Reading a helical minibinder against a 2'-5' RNA ligase family protein

The surface that the binder covers is a mixed one. Helices and strands of the target supply a greasy, partly aromatic middle, and charged side chains, both acidic and basic, stand around it. The target is a 2'-5' RNA ligase family protein from Reichenbachiella sp., and the binder is a 68-residue helical minibinder. Every structure and every binding outcome here is computed, not measured, so whether any of these designs really binds is unknown.

Target sequence: MSYPNEYAIIFSLPVNVRDEISEFKRQFGNRYGYFDGVHSIGHITVGNVRIPSGMEEPFFAQLVESISEIESFTFTIDGFDAFADSRTIFAHLEACESFEKIAEAFGQLVTLYHLRKSSRMVHTPHLTIAKGLERRIFNKAYCFEYSFKSYTRTFDAYELTVLRRTSPERPFEIFKKLPLLDLYPVYS

Starting binder sequence: MDDLSPEEREEAEELVSMLLEGFERYLRREVGDDPEARREALRRQVAKVRRALRNQPAWFRLFRSRIQ

Computed backbone of the complex, before any changes:
């Protein structure tokens, strides 16, 4: 029986936002100490799933079809927030109906293929700055600095990026890009 | 159950003092003097801290006890 590949379904960031998030991560590490992910590339996760090789093609063919009717939209970053359970500080994204539709489409396919136990779905879109923080660091960094730090950006979300890795020891690589519906394309 | 050790309490008290001082500077810089706008900003900040410290109720209670 072949080993199932692991897939990450994400939105990539435009270069300016990506670089700003990387700078927040670097500054966090300098101020509060090293954490895993300080050098990671910022992104917005929709979900993860492990898929047996025989299911890869039909799964993504259906995902492409499902999301092709969901309109392109914008993400709006507005300050920072935190997850208490994982002690995660992140850039806050305003509520977004299109993200909810994408997450629902992904979740329905995961359920249809009986992959729920090998999947994770994100219900609150966010841009991680630092996660899994020691309690005292989390309390200090969030309450003293991030809870009222200002950061506002808006950027287009027009496609999903699917990352794949063949084993836990290998890096994720781009496998597919899945466009959303673009009602008013600009090709100047 | 919800108790802080003496060391944890001392650290939490310092953190709360720093948070309140920083928040007052934020209100002056970003919100101004309108009493209703300041109350709304405080309400939002309290909600954010409550969510972040949901698993640390003793720390949140100390923070809450220091705001008016």
């Amino acid at each position: 029986m072949s080993y199932p590949n692991e897939y990450a379904i994400i939105f990539s960031l435009p270069v300016n936002v990506r670089d700003e998030i990387s700078e927040f991560k670097r500054q966090f590490g300098n101020r509060y100490g090293y954490f895993d992910g300080v050098h990671s590339i910022g992104h917005i996760t929709v979900g993860n799933v492990r898929i047996p090789s025989g299911m890869e093609e039909p799964f993504f063919a259906q995902l492409v079809e499902s999301i092709s009717e969901i309109e392109s939209f914008t993400f709006t970053i507005d300050g920072f927030d935190a997850f208490a359970d994982s002690r995660t500080i992140f850039a806050h994204l305003e509520a977004c109906e299109s993200f909810e539709k994408i997450a629902e489409a992904f979740g329905q396919l995961v359920t249809l293929y009986h992959l729920r136990k090998s999947s994770r779905m994100v219900h609150t879109p966010h841009l991680t700055i630092a996660k899994g923080l020691e309690r005292r660091i989390f309390n200090k960094a969030y309450c003293f600095e991030y809870s009222f730090k200002s950061y506002t950006r808006t950027f287009d979300a027009y496609e999903l990026t699917v990352l794949r890795r063949t084993s836990p020891e290998r890096p994720f690589e781009i496998f597919k890009k899945l466009p959303l519906l673009d009602l008013y394309p600009v090709y100047s | 159950m919800d108790d802080l050790s003496p060391e944890e309490r001392e650290e939490a008290e310092e953190l709360v003092s720093m948070l309140l001082e920083g928040f007052e500077r934020y209100l002056r810089r970003e919100v101004g003097d309108d009493p209703e706008a300041r109350r709304e900003a405080l309400r939002r900040q309290v909600a954010k801290v409550r969510r972040a410290l949901r698993n640390q109720p003793a720390w949140f209670r100390l923070f809450r006890s220091r705001i008016q």

In the starting model, the binder's first helix lays Leu15, Met18, Leu19 and Tyr26 along target residues Asn139, Cys143, Phe144 and Phe148. Its second helix brings Lys48 to the backbone of the target's Phe80 and Ser147, and Arg51 to the target's Asp81. The loop that follows places Arg54 and Asn55 by the target's Asp85. This is the first working design; each mutant below is compared with the working design of its moment.

Tell me whether the Gln45Leu + Asn55Tyr mutant gains or loses affinity for the target. Neither; predicted affinity is about unchanged, and the working design stays. On helix 2, Gln45 gives up a hydrogen bond to the target's Ser147, and Leu45 only grazes that residue and Phe148. In the loop, Asn55 trades its hydrogen bond to Asp85 for Tyr55 lying against Ala84 and Asp85. Binder Arg54 also loses its salt bridge with Asp85. Perhaps the new aromatic contact offsets the lost polar ones.

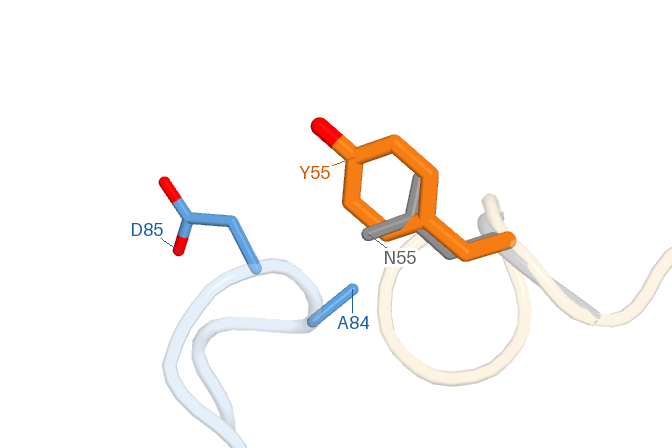
Asn55Tyr in close-up, with the old side chain gray, the new one orange, and the target's Ala84 and Asp85 blue. Only one of the repeated predictions is pictured each time, with dashes for its possible hydrogen bonds; the text follows the consensus of the predictions, so the two can differ.

Would ordering Glu8Asn + Met18Phe give me a better binder than I have now? No, a worse binder is predicted, and the working design stays. Both positions are on helix 1. Residue 18 touches the target's Phe144 before and after, while residue 8 stays at the edge of the target's arginines, now without its negative charge. Leu15 loses Lys140 and Trp59 loses Asn139. The larger Phe18 may crowd its neighbours, though the pairing leaves this open.

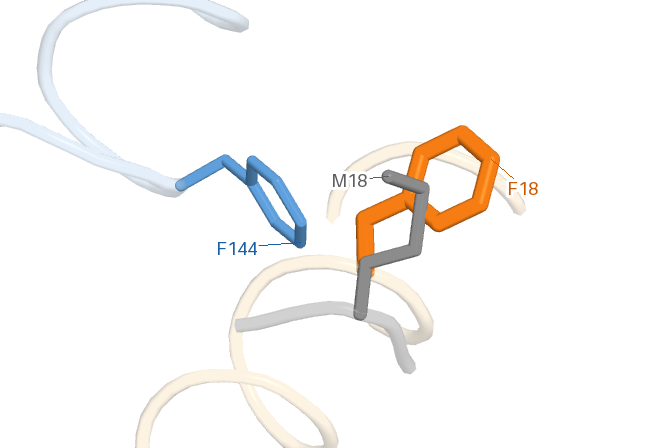
Met18Phe in close-up beside the target's Phe144.

State whether Met18Ala + Phe23Leu is favourable or unfavourable for binding. Favourable, and by a large predicted margin; both mutations are carried forward. Ala18 still touches the target's Phe144, and Leu23 now rests on Phe148, which Phe23 hardly reached. Around them, Glu14 and Leu15 gain contact with Phe144, and Leu19 with Tyr142, although Gln45 loses its hydrogen bond to Ser147. A plausible reading is that less bulk on helix 1 lets it sit closer; the two mutations can't be credited separately.

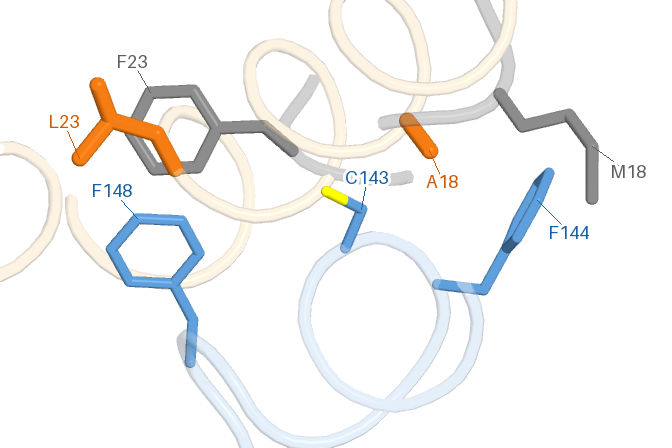
Met18Ala and Phe23Leu in close-up, with the target's Cys143, Phe144 and Phe148.

Tell me whether the Lys48Leu + Ala52Tyr + Trp59Gln mutant gains or loses affinity for the target. It loses affinity, by a large margin in the prediction, and the working design stays. There, Lys48 bonds to the backbone of the target's Phe80 and Ser147 and lies against Asp81, Ala52 touches Tyr142, and Trp59 on helix 3 covers Asn139. The mutant has no reliable modelled pose, so its own contacts can't be read. Leu48 does lack the positive charge that suits Asp81, which may contribute.

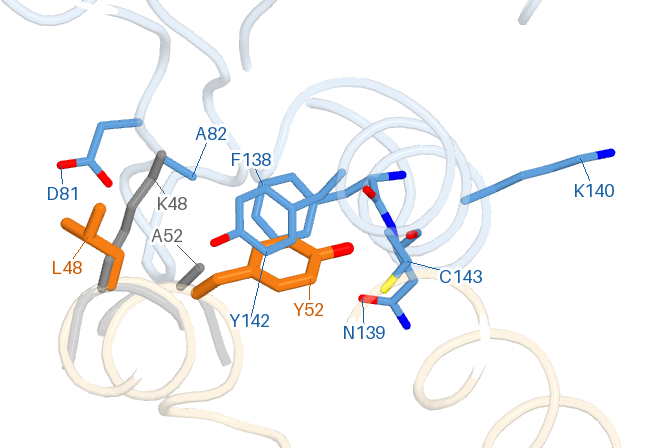
Lys48Leu and Ala52Tyr laid onto the earlier design's pose, near the target's Asp81, Ala82, Phe138, Asn139, Lys140, Tyr142 and Cys143.

Would ordering Leu23Phe + Ala52Val give me a better binder than I have now? No, a far worse binder is predicted, and the working design stays. Phe23 still meets the target's Phe148, and Val52 on helix 2 reaches Ala82 and Phe138 as well as Tyr142. Yet the pose shifts, and Leu15 loses Asn139 and Cys143. More contact at position 52 evidently doesn't secure a better prediction, and the contacts don't say which mutation does the harm.

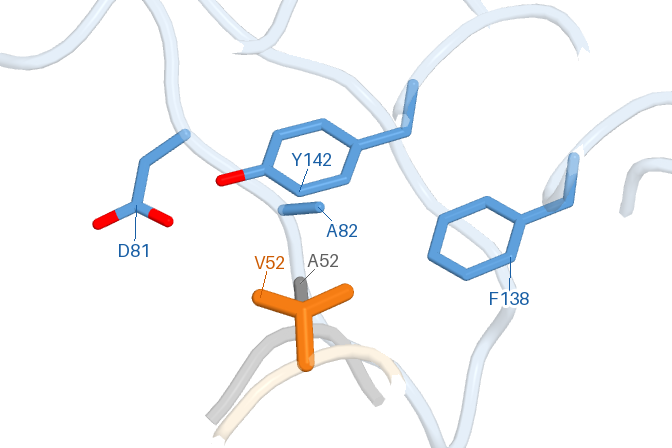
Ala52Val in close-up, with the target's Asp81, Ala82, Phe138 and Tyr142.

State whether Ser17Ala + Arg54Gln is favourable or unfavourable for binding. Unfavourable, strongly so in the prediction; the working design stays. Residue 17 on helix 1 has no steady contact with the target in either version. In the loop, Arg54 has a salt bridge with the target's Asp85, while uncharged Gln54 merely rests on Ala84. That lost charge pairing may matter, but the same bridge vanished in the Asn55Tyr mutant at no predicted cost, so it is not a full explanation. Arg29 also loses its hydrogen bond to Ser150.

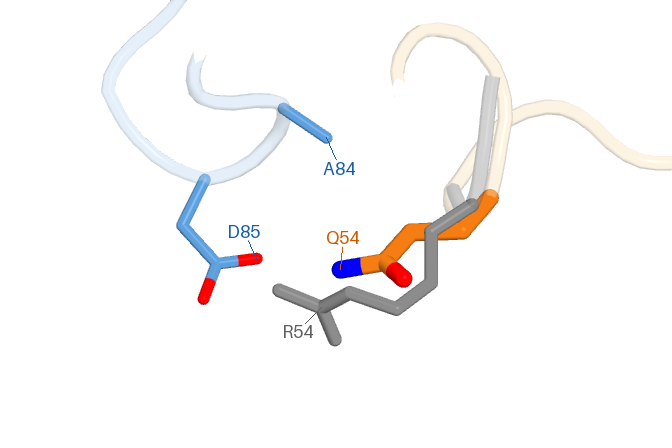
Arg54Gln in close-up, with the target's Ala84 and Asp85.

Tell me whether the Ala18Phe + Leu23Phe mutant gains or loses affinity for the target. It is predicted to lose a great deal, and the working design stays. Both new rings touch the same target residues as the side chains they replace, Phe144 for position 18 and Phe148 for position 23. Glu8 even gains a salt bridge with the target's Arg135. But Glu14 leaves Phe144 and Leu19 leaves Tyr142, as might happen if the added bulk pushes the helix out of place.

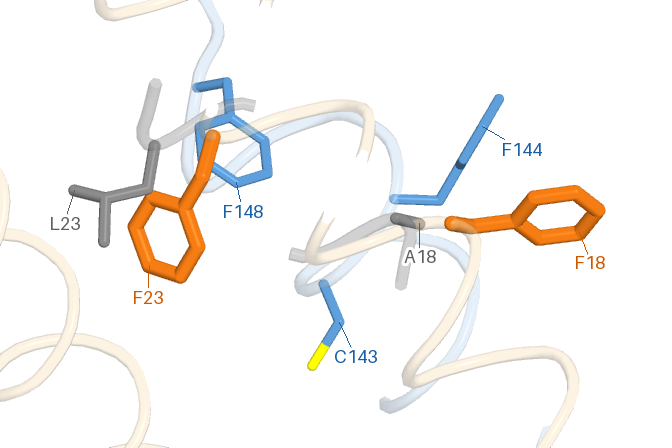
Ala18Phe and Leu23Phe in close-up, with the target's Cys143, Phe144 and Phe148.

Would ordering Leu15Tyr + Lys48Tyr + Asn55Ala give me a better binder than I have now? No, a far worse one is predicted, and the working design stays. Leu15 sits mid-helix against the target's Asn139, Cys143 and Phe144; Lys48 serves Phe80, Ser147 and Asp81; Asn55 bonds to Asp85. No trustworthy pose emerges for the mutant. Tyr48 carries no charge to offer Asp81, a likely but unproven part of the loss.

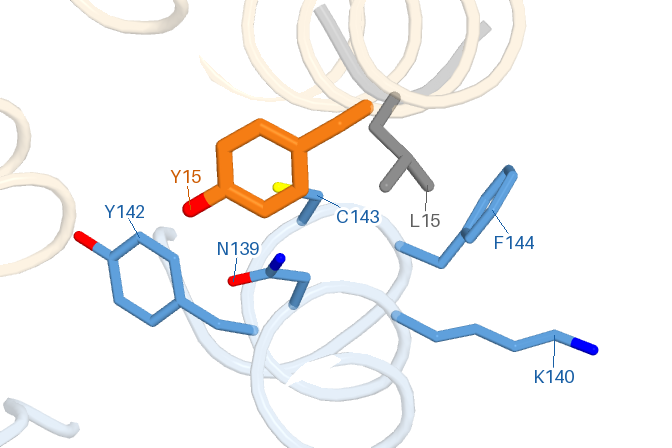
Leu15Tyr laid onto the earlier design's pose, near the target's Asn139, Lys140, Tyr142, Cys143 and Phe144.

State whether Gly22Ile + Ala52Met is favourable or unfavourable for binding. Unfavourable, with a large predicted loss; the working design stays. Gly22, on helix 1, only skims the target's Phe148, and Ala52 touches Tyr142. Both replacements are much bulkier, and crowding is a fair guess, but the model settles on no dependable pose that could confirm it.

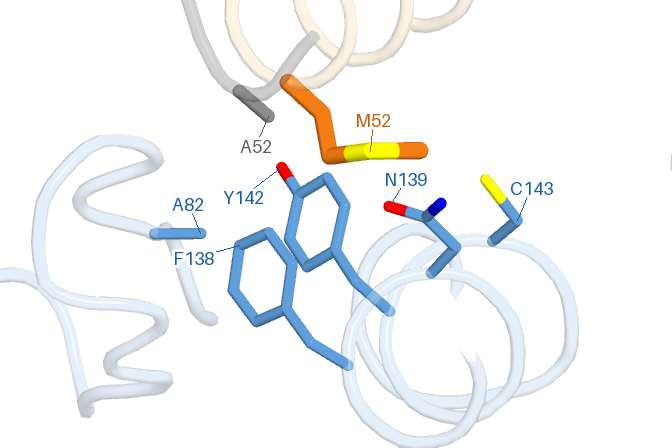
Ala52Met in close-up, with the target's Ala82, Phe138, Asn139, Tyr142 and Cys143.

Tell me whether the Ala18Thr + Leu23Phe mutant gains or loses affinity for the target. It loses affinity, heavily, by prediction, and the working design stays. Thr18 keeps its contact with the target's Phe144, but Phe23 now scarcely meets Phe148. Leu15 loses Cys143, and Leu19 swaps Tyr142 for Phe148. Thr18 is bulkier and more polar than alanine, which may not suit this greasy spot, though Phe23 could equally be at fault.

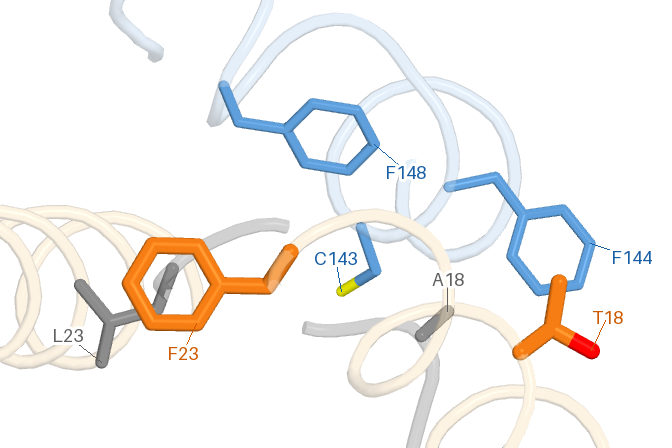
Ala18Thr and Leu23Phe in close-up, with the target's Cys143, Phe144 and Phe148.

Would ordering Lys48Glu + Leu53Thr give me a better binder than I have now? No, a far worse binder is predicted, and the working design stays. Lys48 lies against the target's Asp81, and Leu53, further along helix 2, just brushes Asn139. Glu48 would set a negative charge near another negative charge, so repulsion is a reasonable inference. The mutant's pose is too uncertain to show it.

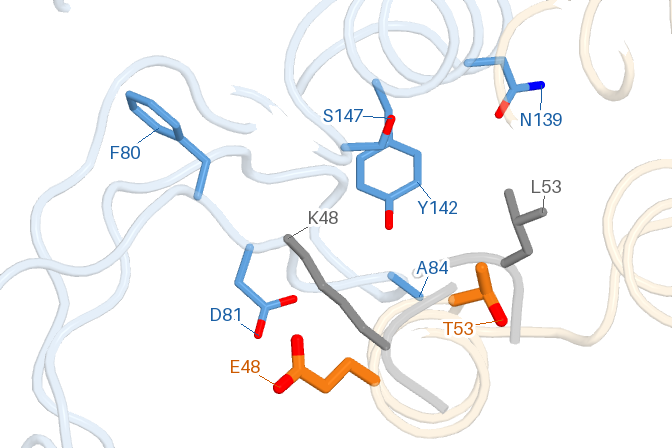
Lys48Glu and Leu53Thr laid onto the earlier design's pose, near the target's Phe80, Asp81, Ala84, Asn139, Tyr142 and Ser147.

State whether Arg29Gln + Lys48Arg + Trp59Arg is favourable or unfavourable for binding. Unfavourable, and greatly so in the model; the working design stays. At the end of helix 1, Arg29 bonds to the target's Ser150 and the backbone of Phe148, and Gln29 keeps neither. Arg48 holds Ser147 but loses Phe80 and Asp81. Arg59 leaves Asn139 for Met121 and His123. The whole pose differs, so no single mutation can be blamed.

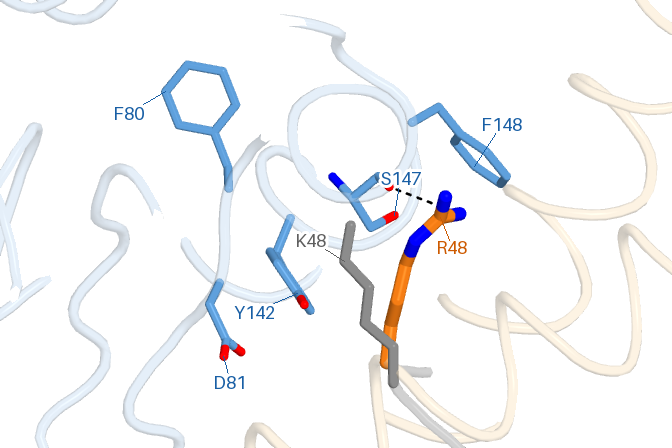
Lys48Arg in close-up, with the target's Phe80, Asp81, Tyr142, Ser147 and Phe148.

Tell me whether the Gly22Ile + Lys48Arg mutant gains or loses affinity for the target. It loses affinity, again by a large predicted margin, and the working design stays. Ile22 gains contact with the target's Phe144 and Phe148, yet Leu15 loses Asn139 and Cys143. Arg48 again bonds to the backbone of Ser147 and misses Phe80 and Asp81. Keeping the positive charge is apparently not enough; arginine's larger size may fit less well here.

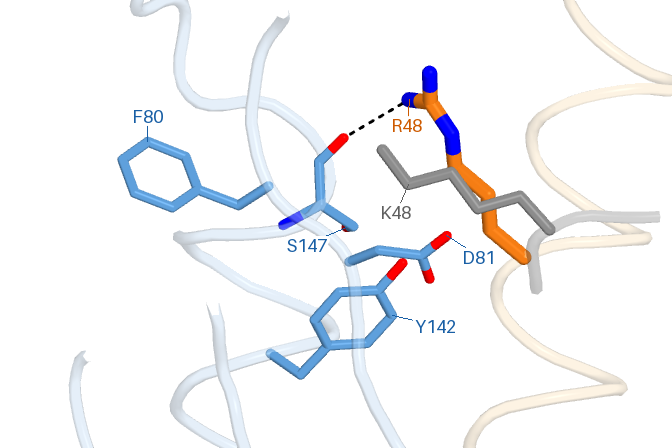
Lys48Arg in close-up, with the target's Phe80, Asp81, Tyr142 and Ser147.

Would ordering Ala18Gly + Arg51Gly give me a better binder than I have now? No, a worse binder is predicted, and the working design stays. Gly18 hardly meets the target's Phe144, and Gly51, on helix 2, cannot replace Arg51's salt bridge with Asp81. Leu19 also loses Tyr142. Glycine has no side chain to fill either role, which probably explains the loss, without showing which position costs more.

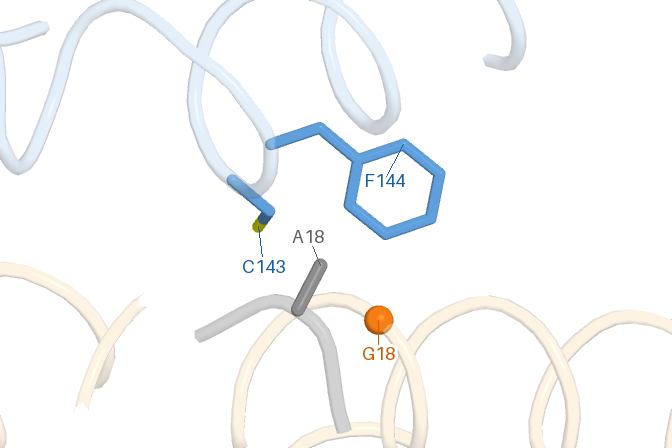
Ala18Gly in close-up, with the target's Cys143 and Phe144.

State whether Leu15Gln + Leu19Ser + Lys48His is favourable or unfavourable for binding. Unfavourable, with a large predicted loss; the working design stays. Leu15 and Leu19 together cover the target's Asn139, Tyr142, Cys143 and Phe144. Replacing both with polar side chains likely weakens that greasy contact, but Lys48 changes too, and the mutant yields no pose worth reading.

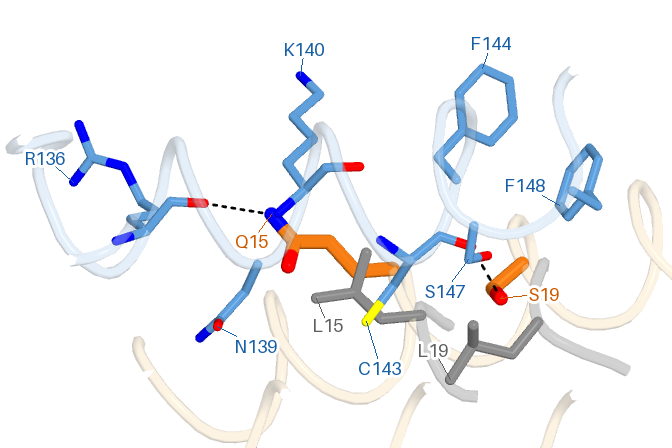
Leu15Gln and Leu19Ser in close-up, with the target's Arg136, Asn139, Lys140, Cys143, Phe144, Ser147 and Phe148.

Tell me whether the Leu19Ser + Gln56Asp mutant gains or loses affinity for the target. It loses affinity, by a wide predicted margin, and the working design stays. Ser19 gives up the target's Tyr142 and Cys143 and touches Phe148 instead. In the loop, Asp56 gains a salt bridge with Arg135 but drops Gln56's hydrogen bond to Asn139. The small, polar serine probably makes a poor stand-in for leucine, and the new salt bridge doesn't rescue the pair.

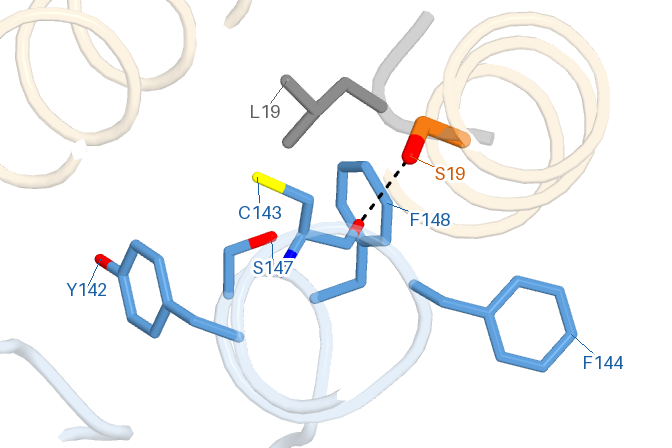
Leu19Ser in close-up, with the target's Tyr142, Cys143, Phe144, Ser147 and Phe148.

Would ordering Glu30Asp + Arg51Lys give me a better binder than I have now? No, a far worse one is predicted, and the working design stays. Lys51 preserves the salt bridge with the target's Asp81, and residue 30, at the end of helix 1, matters little to the contacts in either form. Leu19 loses Tyr142, and Arg29 loses the backbone of Phe148. These changes don't clearly explain so large a drop.

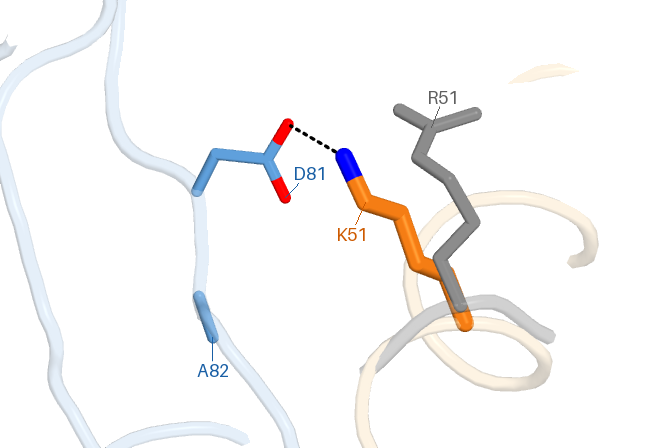
Arg51Lys in close-up, with the target's Asp81 and Ala82.

State whether Tyr26His + Ala52Leu + Leu53Phe is favourable or unfavourable for binding. Favourable, plainly so in the prediction; all three mutations join the working design. His26 stays on the target's Phe148. Leu52 spreads over Ala82, Ala84, Phe138 and Tyr142, and its backbone bonds to that of Ala84, which Phe53 also covers. The pose shifts, and Glu11 and Glu14 form salt bridges with the target's Arg87 and Arg135. Added greasy contact on helix 2 may help, but the three mutations are not separated.

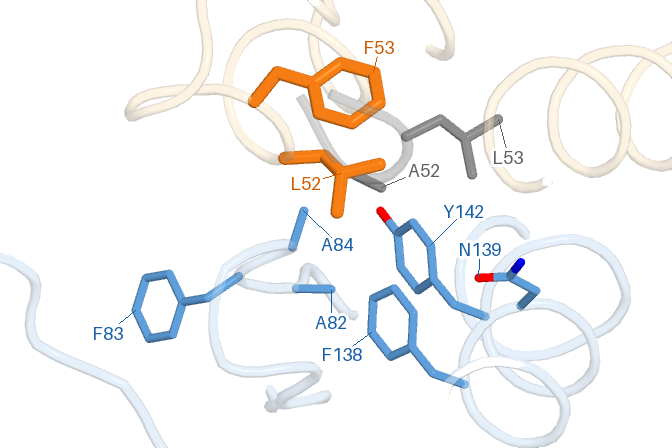
Ala52Leu and Leu53Phe in close-up, with the target's Ala82, Phe83, Ala84, Phe138, Asn139 and Tyr142.

The best design overall is therefore the starting binder with Met18Ala, Phe23Leu, Tyr26His, Ala52Leu and Leu53Phe, predicted to be far better than the start.

Final binder sequence: MDDLSPEEREEAEELVSALLEGLERHLRREVGDDPEARREALRRQVAKVRRLFRNQPAWFRLFRSRIQ

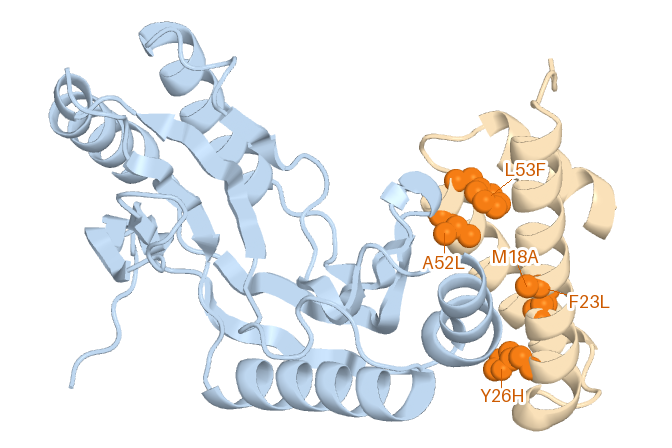
The whole final complex, with the target pale blue, the binder pale orange, and the side chains that differ from the start as orange spheres.

What does this target want from a binder? On helix 1, the predictions favour leucine at 15 and 19, against the target's Asn139, Tyr142 and Cys143; every polar or aromatic replacement tried there came in a losing mutant. Position 18 seems to want alanine: phenylalanine, threonine and glycine all appear in losing mutants. Leucine at 23 looks preferable to phenylalanine, though always tested in company. Glutamates at 11 and 14 suit the target's arginines.

On helix 2, the predictions favour lysine at 48, near Asp81 and the backbone of Phe80; no substitute tried there, arginine included, belongs to a winning mutant. Arginine at 51 pairs with Asp81, and neither glycine nor lysine fared well. Leucine at 52 and phenylalanine at 53 belong to the best design, but valine, methionine and tyrosine at 52 all sit in losing mutants, so bulk alone is no recipe. Avoid negative charge beside Asp81, bulk at 18 and 22, and polar side chains at 15 and 19. Since nearly every lesson comes from combined mutations, each is a preference of the model to test singly.